The target is an ASCH domain-containing protein: MIYKAISLKQPWANLVASGKKAIETRKWKTNYRGDLVICSSKKPDIHPAGYALCIAELYHIEPMKKNHERHACIKVYPGAYSWFLKNIRPISPIIPVKGQLGIFDLKL

The starting binder is a nanobody, numbered sequentially along its chain: QVQLVETGGGLVQPGGSLRLSCAASGFKFRLYFMGWARQVPGKGLEWVSYITFFGLPLYQSSVKGRFTISRDNAKSTVYLQMNSLKPEDTAVYYCARLKTIPRGGGYYSVTDYWGQGTQVTVSS

Folding the sequences together gives this model.
């Protein structure tokens, strides 16, 4: 099965997987909507690093606002877009992966 | 300048408890994520727990239910209450400040300051 995926550094990857971070942020946007596998980056090398952790549905993107900060777990920064996530589904057991920049294809 | 000073480590028997404290100074504490990481002998550094600037905690699965992170912004202090300690919790525990940097296509986050660490040893 091939999925679209995105990488986050810890601790933010764990915050998405736990449902506490419902908004990801990037300085770019995409027309893609649908499932994203959330992967933890290998750096920093703090476990779990380099794993597919969960699947989240990307359903909306808009410019980041101050009132997004709580669900994004990050303060607004210049050029930020908020990527709204829902329907978090854990991957158990977590799967070792090699991440890439941007949105990438991942075979699970 | 920025200082993070850990206290509360020591030797404890399995099943015991310890409370780690990290006194922070030299920065606007309330504006930062804070966390605890540990260096387990023979393994890499791993995050144990982190707490957002608005007080949301997250835990590594192996400590969830046993450890509690908290922060007191008035005292510029982050705590780690460690209960039901196990031999595998033996490590040097480091307090960490996380800094988020806008970079590239989004953001990049680093631990930009570490404490000197405090040894926790769980042994019978």
């Amino acid at each position: 099965m091939i999925y679209k995926a995105i990488s986050l550094k810890q601790p933010w990857a764990n915050l998405v997987a736990s449902g506490k971070k419902a908004i990801e942020t990037r300085k770019w946007k995409t027309n893609y909507r649908g499932d994203l596998v959330i992967c933890s980056s290998k750096k920093p090398d703090i476990h779990p690093a380099g794993y597919a952790l969960c699947i989240a549905e990307l359903y909306h993107i808009e410019p980041m606002k101050k009132n997004h900060e709580r669900h994004a777990c990050i303060k607004v920064y210049p050029g930020a877009y908020s990527w709204f996530l829902k329907n978090i589904r854990p991957i158990s057991p977590i799967i070792p992966v090699k991440g890439q920049l941007g949105i990438f294809d991942l075979k699970l | 300048q920025v200082q993070l000073v850990e206290t509360g480590g020591g030797l404890v028997q399995p099943g015991g408890s310890l409370r780690l404290s990290c006194a922070a100074s030299g920065f606007k504490f309330r504006l930062y994520f804070m966390g605890w990481a540990r260096q387990v002998p023979g393994k890499g550094l791993e995050w144990v727990s982190y707490i957002t600037f608005f007080g949301l905690p997250l835990y590594q699965s192996s400590v969830k239910g046993r450890f509690t992170i908290s922060r007191d912004n008035a005292k510029s202090t982050v705590y780690l209450q460690m209960n039901s300690l196990k031999p595998e919790d033996t490590a040097v525990y480091y307090c960490a400040r996380l800094k988020t940097i806008p970079r590239g296509g989004g953001y990049y986050s680093v631990t930009d300051y570490w404490g000197q660490g405090t040894q926790v040893t769980v042994s019978s």

All structures and outcomes described here are computed predictions, plausible but untested by experiment.

## Step 1: Positions 53 and 58

Q: What does F53L/L58D do in CDR2?

A: It is expected to reduce affinity, so the starting design remains the incumbent, the best so far. Binder Phe53 rests against target Ile74 and Lys75, and binder Leu58 against target Asn14, Leu15 and Lys20. The variant cannot be placed reliably, though a charged aspartate may suit the nonpolar Leu15 poorly.

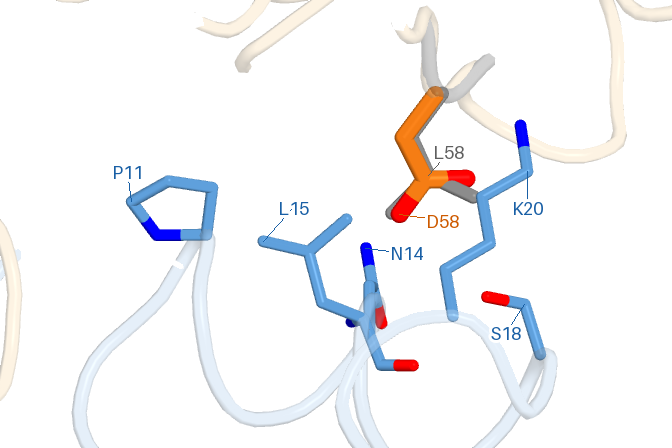
L58D is laid onto the earlier pose near target Asn14, Leu15 and Lys20, with the old side chain gray, the new one orange and target residues blue. Each close-up shows one of several predicted models, with close polar atoms joined by dashes; the discussion ignores those that don't recur across predictions.

## Step 2: Positions 100 and 102

Q: How does T100V/P102I fare in CDR3?

A: The calculation favors it, and both swaps are kept. Binder Val100 retains threonine's contact with target Ile74 and adds Trp12, while binder Ile102 replaces proline against target Tyr77. Trading a hydroxyl for a methyl plausibly suits this nonpolar patch, but either swap could be responsible.

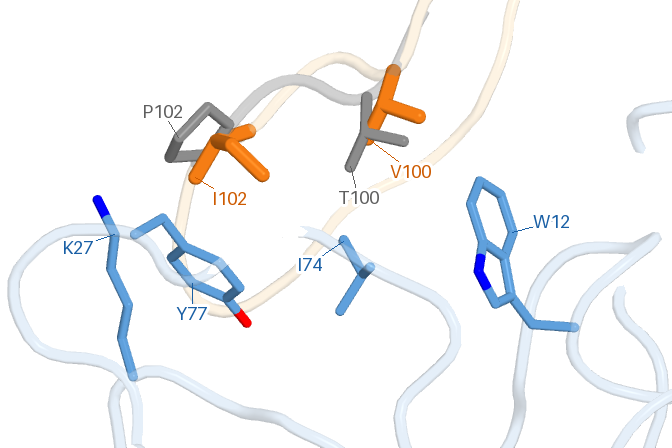
T100V and P102I are shown with target Trp12, Ile74 and Tyr77.

## Step 3: Position 108

Q: What follows from Y108D?

A: The modelled interaction gets stronger, and the swap joins the incumbent. Binder Tyr108 lies against target Lys9; aspartate keeps that contact and adds a salt bridge, the likely source of the gain. The binder's framework also gains backbone hydrogen bonds to target His47.

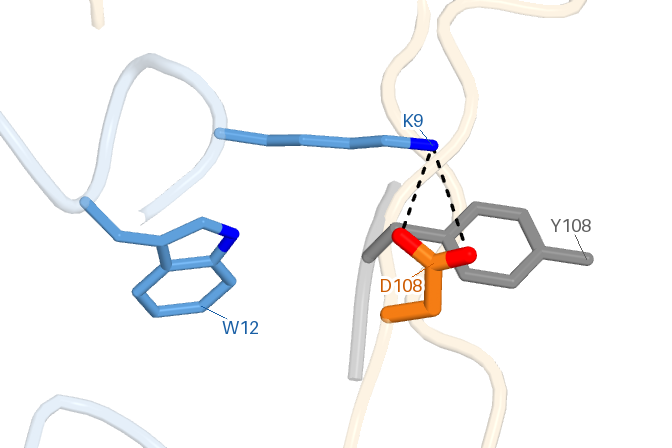
Y108D is shown with target Lys9 and Trp12.

## Step 4: Positions 33 and 106

Q: How does F33M/G106D compare?

A: It is computed to be unfavorable and is dropped. Binder Met33 touches target Pro11 and Trp12, as phenylalanine does. Binder Gly106 only grazes target Arg26, whereas aspartate forms a salt bridge with it. These contacts do not explain the loss; glycine's backbone freedom may matter.

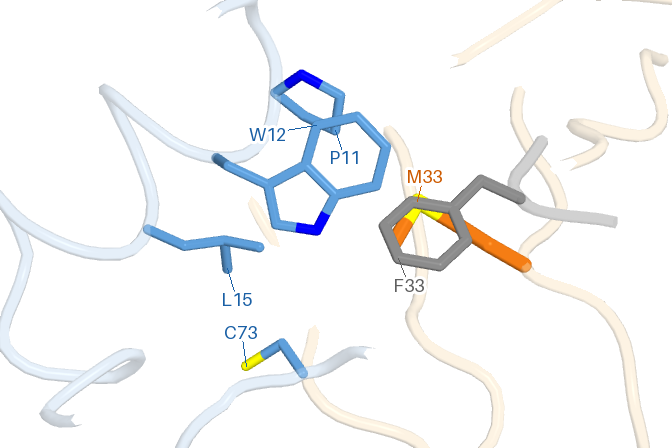
F33M is shown with target Pro11, Trp12, Leu15 and Cys73.

## Step 5: Positions 30 and 56

Q: What is the effect of R30S/L56F?

A: It is predicted to be neutral, so the incumbent stays. Binder position 30 makes no lasting target contact with either side chain. At binder position 56, phenylalanine meets target Lys20 just as leucine does, so the larger ring finds no new partner here.

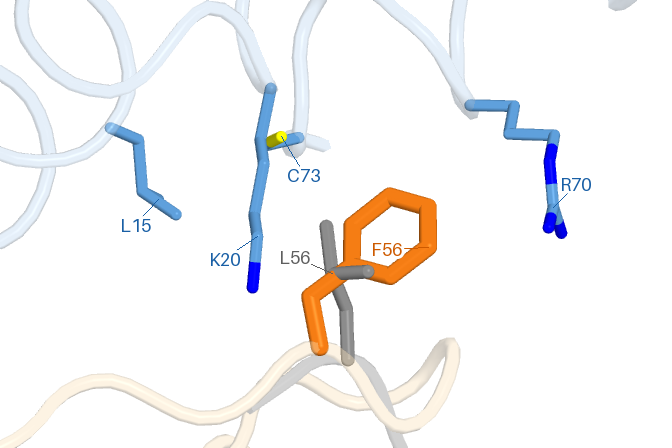
L56F is shown with target Leu15 and Lys20.

## Step 6: Position 54

Q: What happens with F54D?

A: Predicted affinity is about unchanged, and the swap is not kept. Binder Phe54 touches target Cys73, while aspartate finds no stable partner. That contact apparently contributes little in this pose.

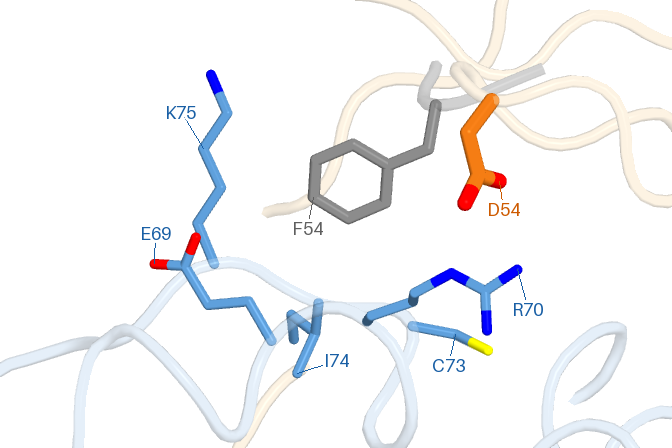
F54D is shown with target Arg70, Cys73 and Ile74.

## Step 7: Positions 50 and 56

Q: How does Y50R/L56N fare?

A: The calculation strongly disfavors it, and the incumbent stands. Binder Tyr50 sits against target Pro11, and binder Leu56 against target Lys20. The variant has no dependable pose. Replacing a ring and a hydrocarbon chain with charged and polar groups probably removes useful packing.

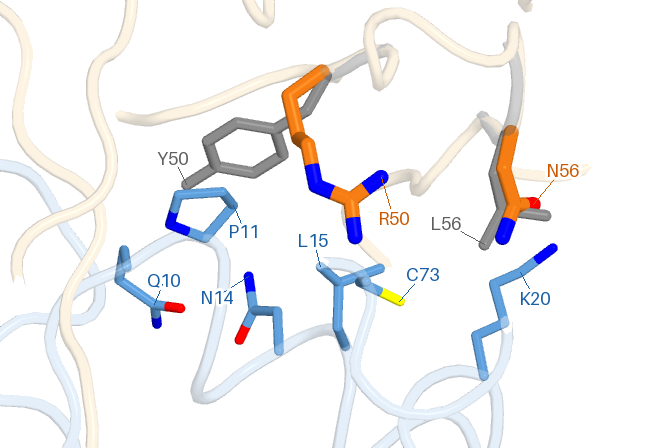
Y50R and L56N are laid onto the earlier pose near target Pro11, Asn14 and Lys20.

## Step 8: Positions 33 and 105

Q: What comes of F33M/G105D?

A: The modelled interaction gets weaker, so neither swap is kept. Binder Met33 again preserves contact with target Pro11 and Trp12. Binder Asp105 keeps glycine's backbone hydrogen bond to target Lys27 and also reaches Trp28. The contacts leave the decline unexplained.

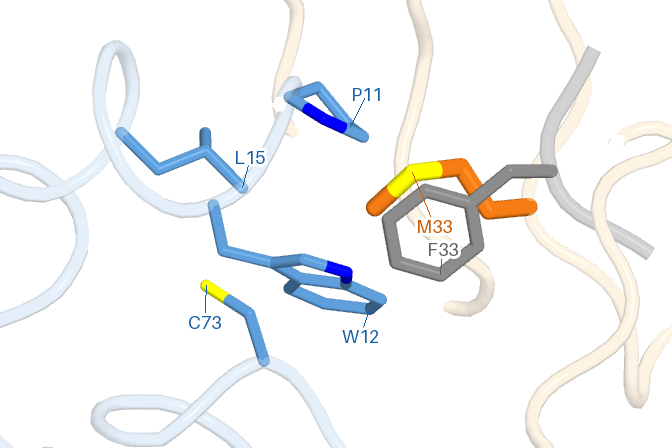
F33M appears beside target Pro11, Trp12, Leu15 and Cys73.

## Step 9: Positions 100 and 105

Q: What does V100W/G105A do?

A: It is expected to reduce affinity greatly and is discarded. Binder Val100 nestles against target Trp12 and Ile74, and binder Gly105 bonds to the backbone of target Lys27. The variant cannot be positioned with confidence. Tryptophan may be too bulky, or alanine may restrict the loop.

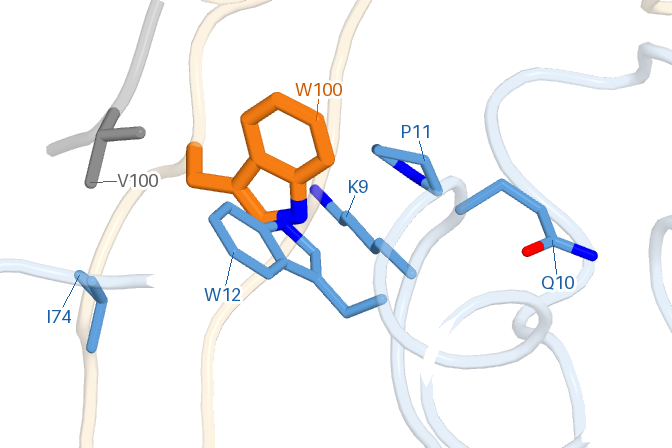
V100W is laid onto the earlier pose near target Trp12 and Ile74.

## Step 10: Positions 56 and 58

Q: How does L56I/L58V compare?

A: It is predicted to be beneficial and becomes the incumbent. Binder Ile56 still touches target Lys20, and binder Val58 still touches target Asn14 and Leu15. Elsewhere, binder Arg103 comes near the like-charged target Lys9. The contacts offer no clear explanation, though beta-branched side chains might steady CDR2.

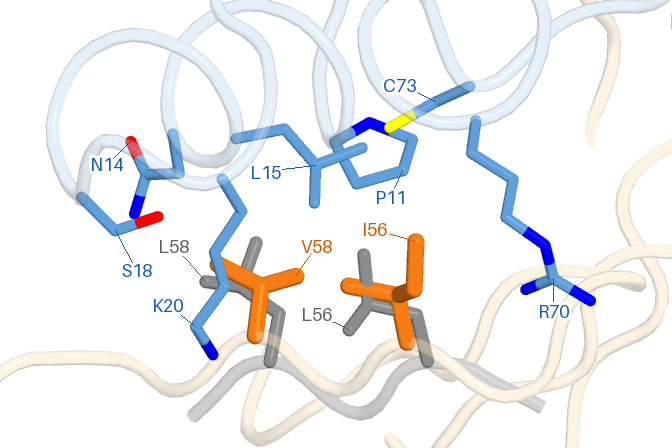
L56I and L58V are shown with target Asn14, Leu15 and Lys20.

## Step 11: Positions 30 and 105

Q: What follows from R30S/G105D?

A: The calculation disfavors it, leaving the incumbent in place. Binder position 30 remains without a steady partner. Binder Asp105 keeps the backbone bond to target Lys27 and adds packing and a hydrogen bond with Trp28. Since R30S belongs to a neutral pair in step 5, suspicion falls on losing glycine, despite the added contacts.

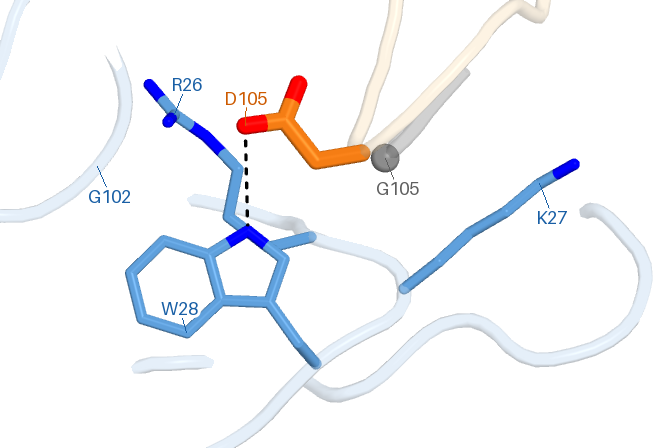
G105D is shown with target Arg26, Lys27 and Trp28.

## Step 12: Positions 105 and 109

Q: What happens with G105D/S109A?

A: The modelled interaction gets much weaker, and both swaps are dropped. Binder Asp105 touches target Leu101 and loses the backbone bond to Lys27. Binder Ser109 hydrogen-bonds to target Trp12 and, through its backbone, to Lys9; alanine keeps only the packing against Trp12. The lost bonds may loosen CDR3.

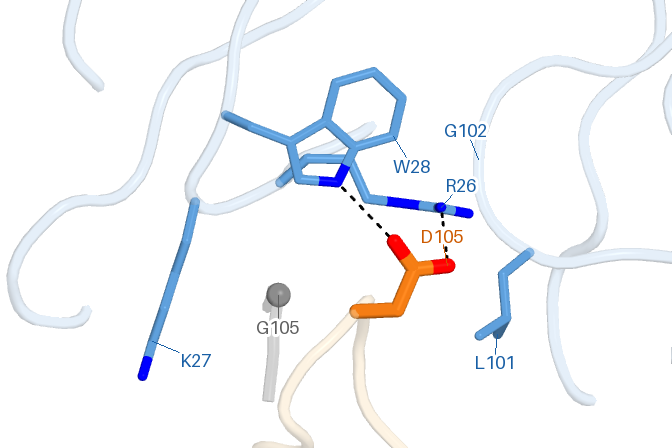
G105D is shown with target Lys27, Trp28 and Leu101.

## Step 13: Positions 33 and 56

Q: What is the effect of F33M/I56F?

A: It is expected to enhance affinity, and both swaps are carried forward. Binder Ile56 touches only target Lys20, whereas phenylalanine also covers Asn14, Leu15 and Ser18 on a target helix. Binder Met33 keeps target Pro11 and Trp12 but loses Cys73. The pose shifts, bringing binder Tyr50 against target Pro44 and Ile46. Broader helix coverage may explain the gain, but step 5 suggests that the ring needs a suitable setting, perhaps binder Met33 or Val58.

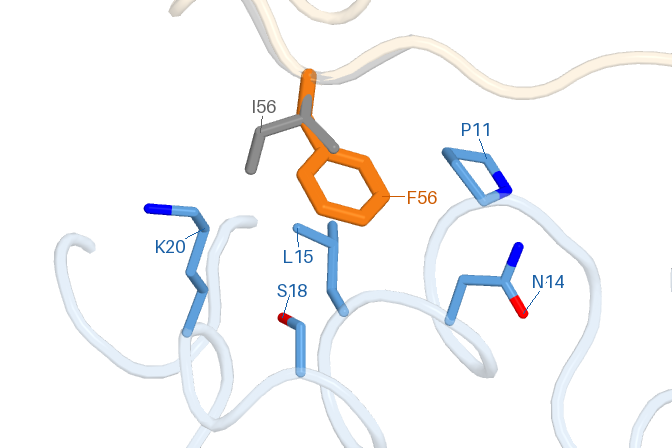
I56F is shown with target Asn14, Leu15, Ser18 and Lys20, the old binder laid onto the new pose.

## Step 14: Positions 56 and 106

Q: How does F56L/G106W fare?

A: It is predicted to be strongly deleterious and is set aside. Binder Leu56 gives up the helix contacts, keeping only target Lys20. Binder Trp106 presses against target Ser7, Leu8, Lys9 and Arg26, where glycine makes only glancing contact, and the pose shifts. Lost coverage and crowding could both contribute.

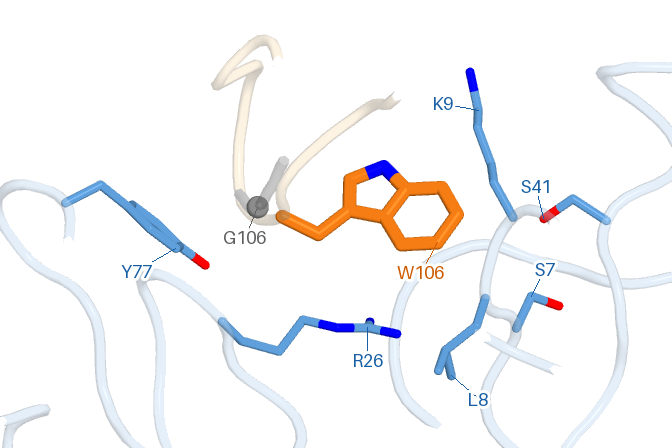
G106W is shown with target Ser7, Leu8, Lys9 and Arg26.

## Step 15: Positions 106 and 109

Q: What comes of G106D/S109A?

A: It is computed to be highly unfavorable, so the incumbent stays. Binder Asp106 forms a salt bridge with target Arg26, and binder Ala109 touches target Trp12 as serine does. However, the pose moves, and CDR2 loses contacts with target Pro11, Leu15 and Pro44, which may outweigh the new charge pair.

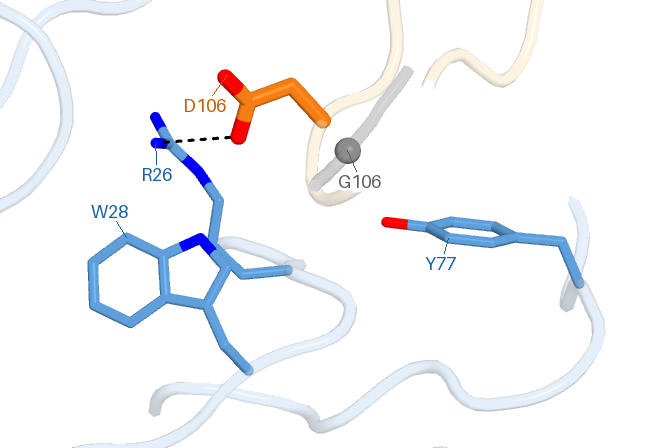
G106D is shown with target Arg26, Trp28 and Tyr77.

## Step 16: Position 59

Q: What does Y59S do?

A: It is expected to reduce affinity sharply and is not kept. Binder Tyr59 shares a backbone hydrogen bond with target His47. With serine, that bond disappears, the pose shifts, and binder Tyr50 leaves target Pro44 and Ile46. Serine has the same backbone atoms, so the ring probably helps hold this segment in position.

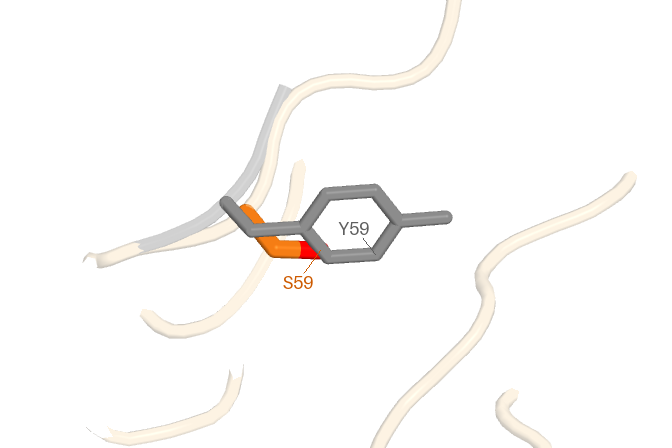
Y59S is shown with the old binder laid onto the new pose and no target residue close enough to draw.

## Step 17: Positions 53 and 106

Q: How does F53E/G106D compare?

A: The calculation heavily disfavors it, and the incumbent holds. Binder position 53 has no stable contact before or after. Binder Asp106 again pairs with target Arg26 but also approaches the negative Glu24, while CDR2 loses contacts with the target helix. Repulsion may contribute, though the other Asp106 variants lose without it.

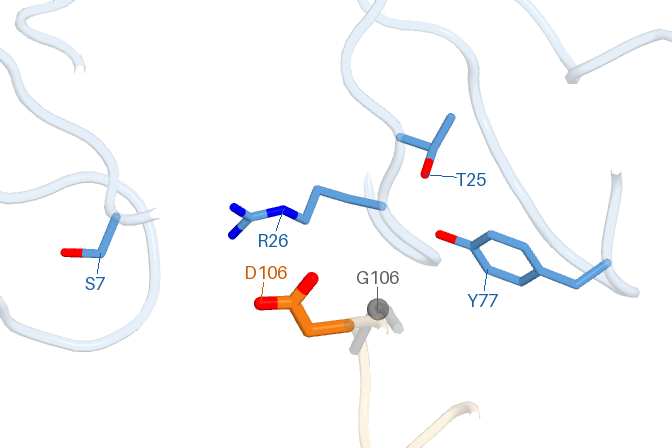
G106D is shown with target Thr25, Arg26 and Tyr77.

## Step 18: Position 103

Q: What follows from R103E?

A: The modelled interaction gets far weaker, and the swap is rejected. Binder Arg103 lies near target Lys9, both positive, yet glutamate forms no salt bridge or other lasting contact. The pose shifts, and CDR2 loses contacts with target Pro11, Pro44 and Ile46. Local charge does not explain this; arginine may support the loop's shape.

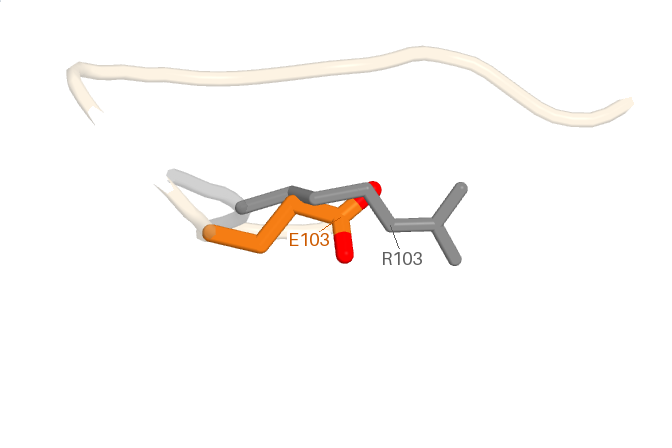
R103E is shown with no target residue close enough to draw.

## What the predictions favor

The best design comes from step 13, carries F33M/L56F/L58V/T100V/P102I/Y108D, and is strongly favored over the start by the calculation: QVQLVETGGGLVQPGGSLRLSCAASGFKFRLYMMGWARQVPGKGLEWVSYITFFGFPVYQSSVKGRFTISRDNAKSTVYLQMNSLKPEDTAVYYCARLKVIIRGGGYDSVTDYWGQGTQVTVSS

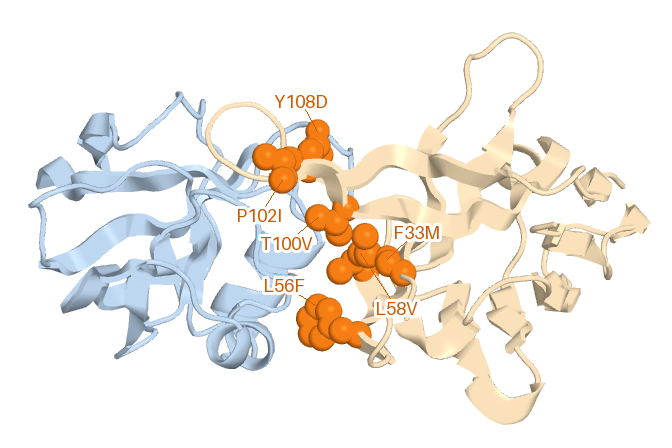
The final complex shows the target pale blue, the binder pale orange and side chains that differ from the start as orange spheres.

In CDR3, the predictions favor moderately sized nonpolar side chains at binder positions 100 and 102, against target Trp12, Ile74 and Tyr77. They also favor aspartate at 108 opposite target Lys9, the only gain traced to a single swap. Binder Tyr107, never varied, shares the nonpolar patch and hydrogen-bonds to target Glu24.

Around the target helix and Ile46, they favor largely nonpolar packing from binder Met33, Tyr50, Phe56 and Val58 in combination. Binder Tyr59 and Arg103 are worth keeping, since the single swap tried at each brings a large predicted loss.

The predictions argue against charges at binder positions 50 and 58, great bulk at 100, and replacing Gly105, Gly106 or Ser109, although all of that evidence comes from paired swaps. Above all, they favor keeping the CDR3 glycines and the CDR2 packing, even when a swap offers an extra salt bridge or hydrogen bond.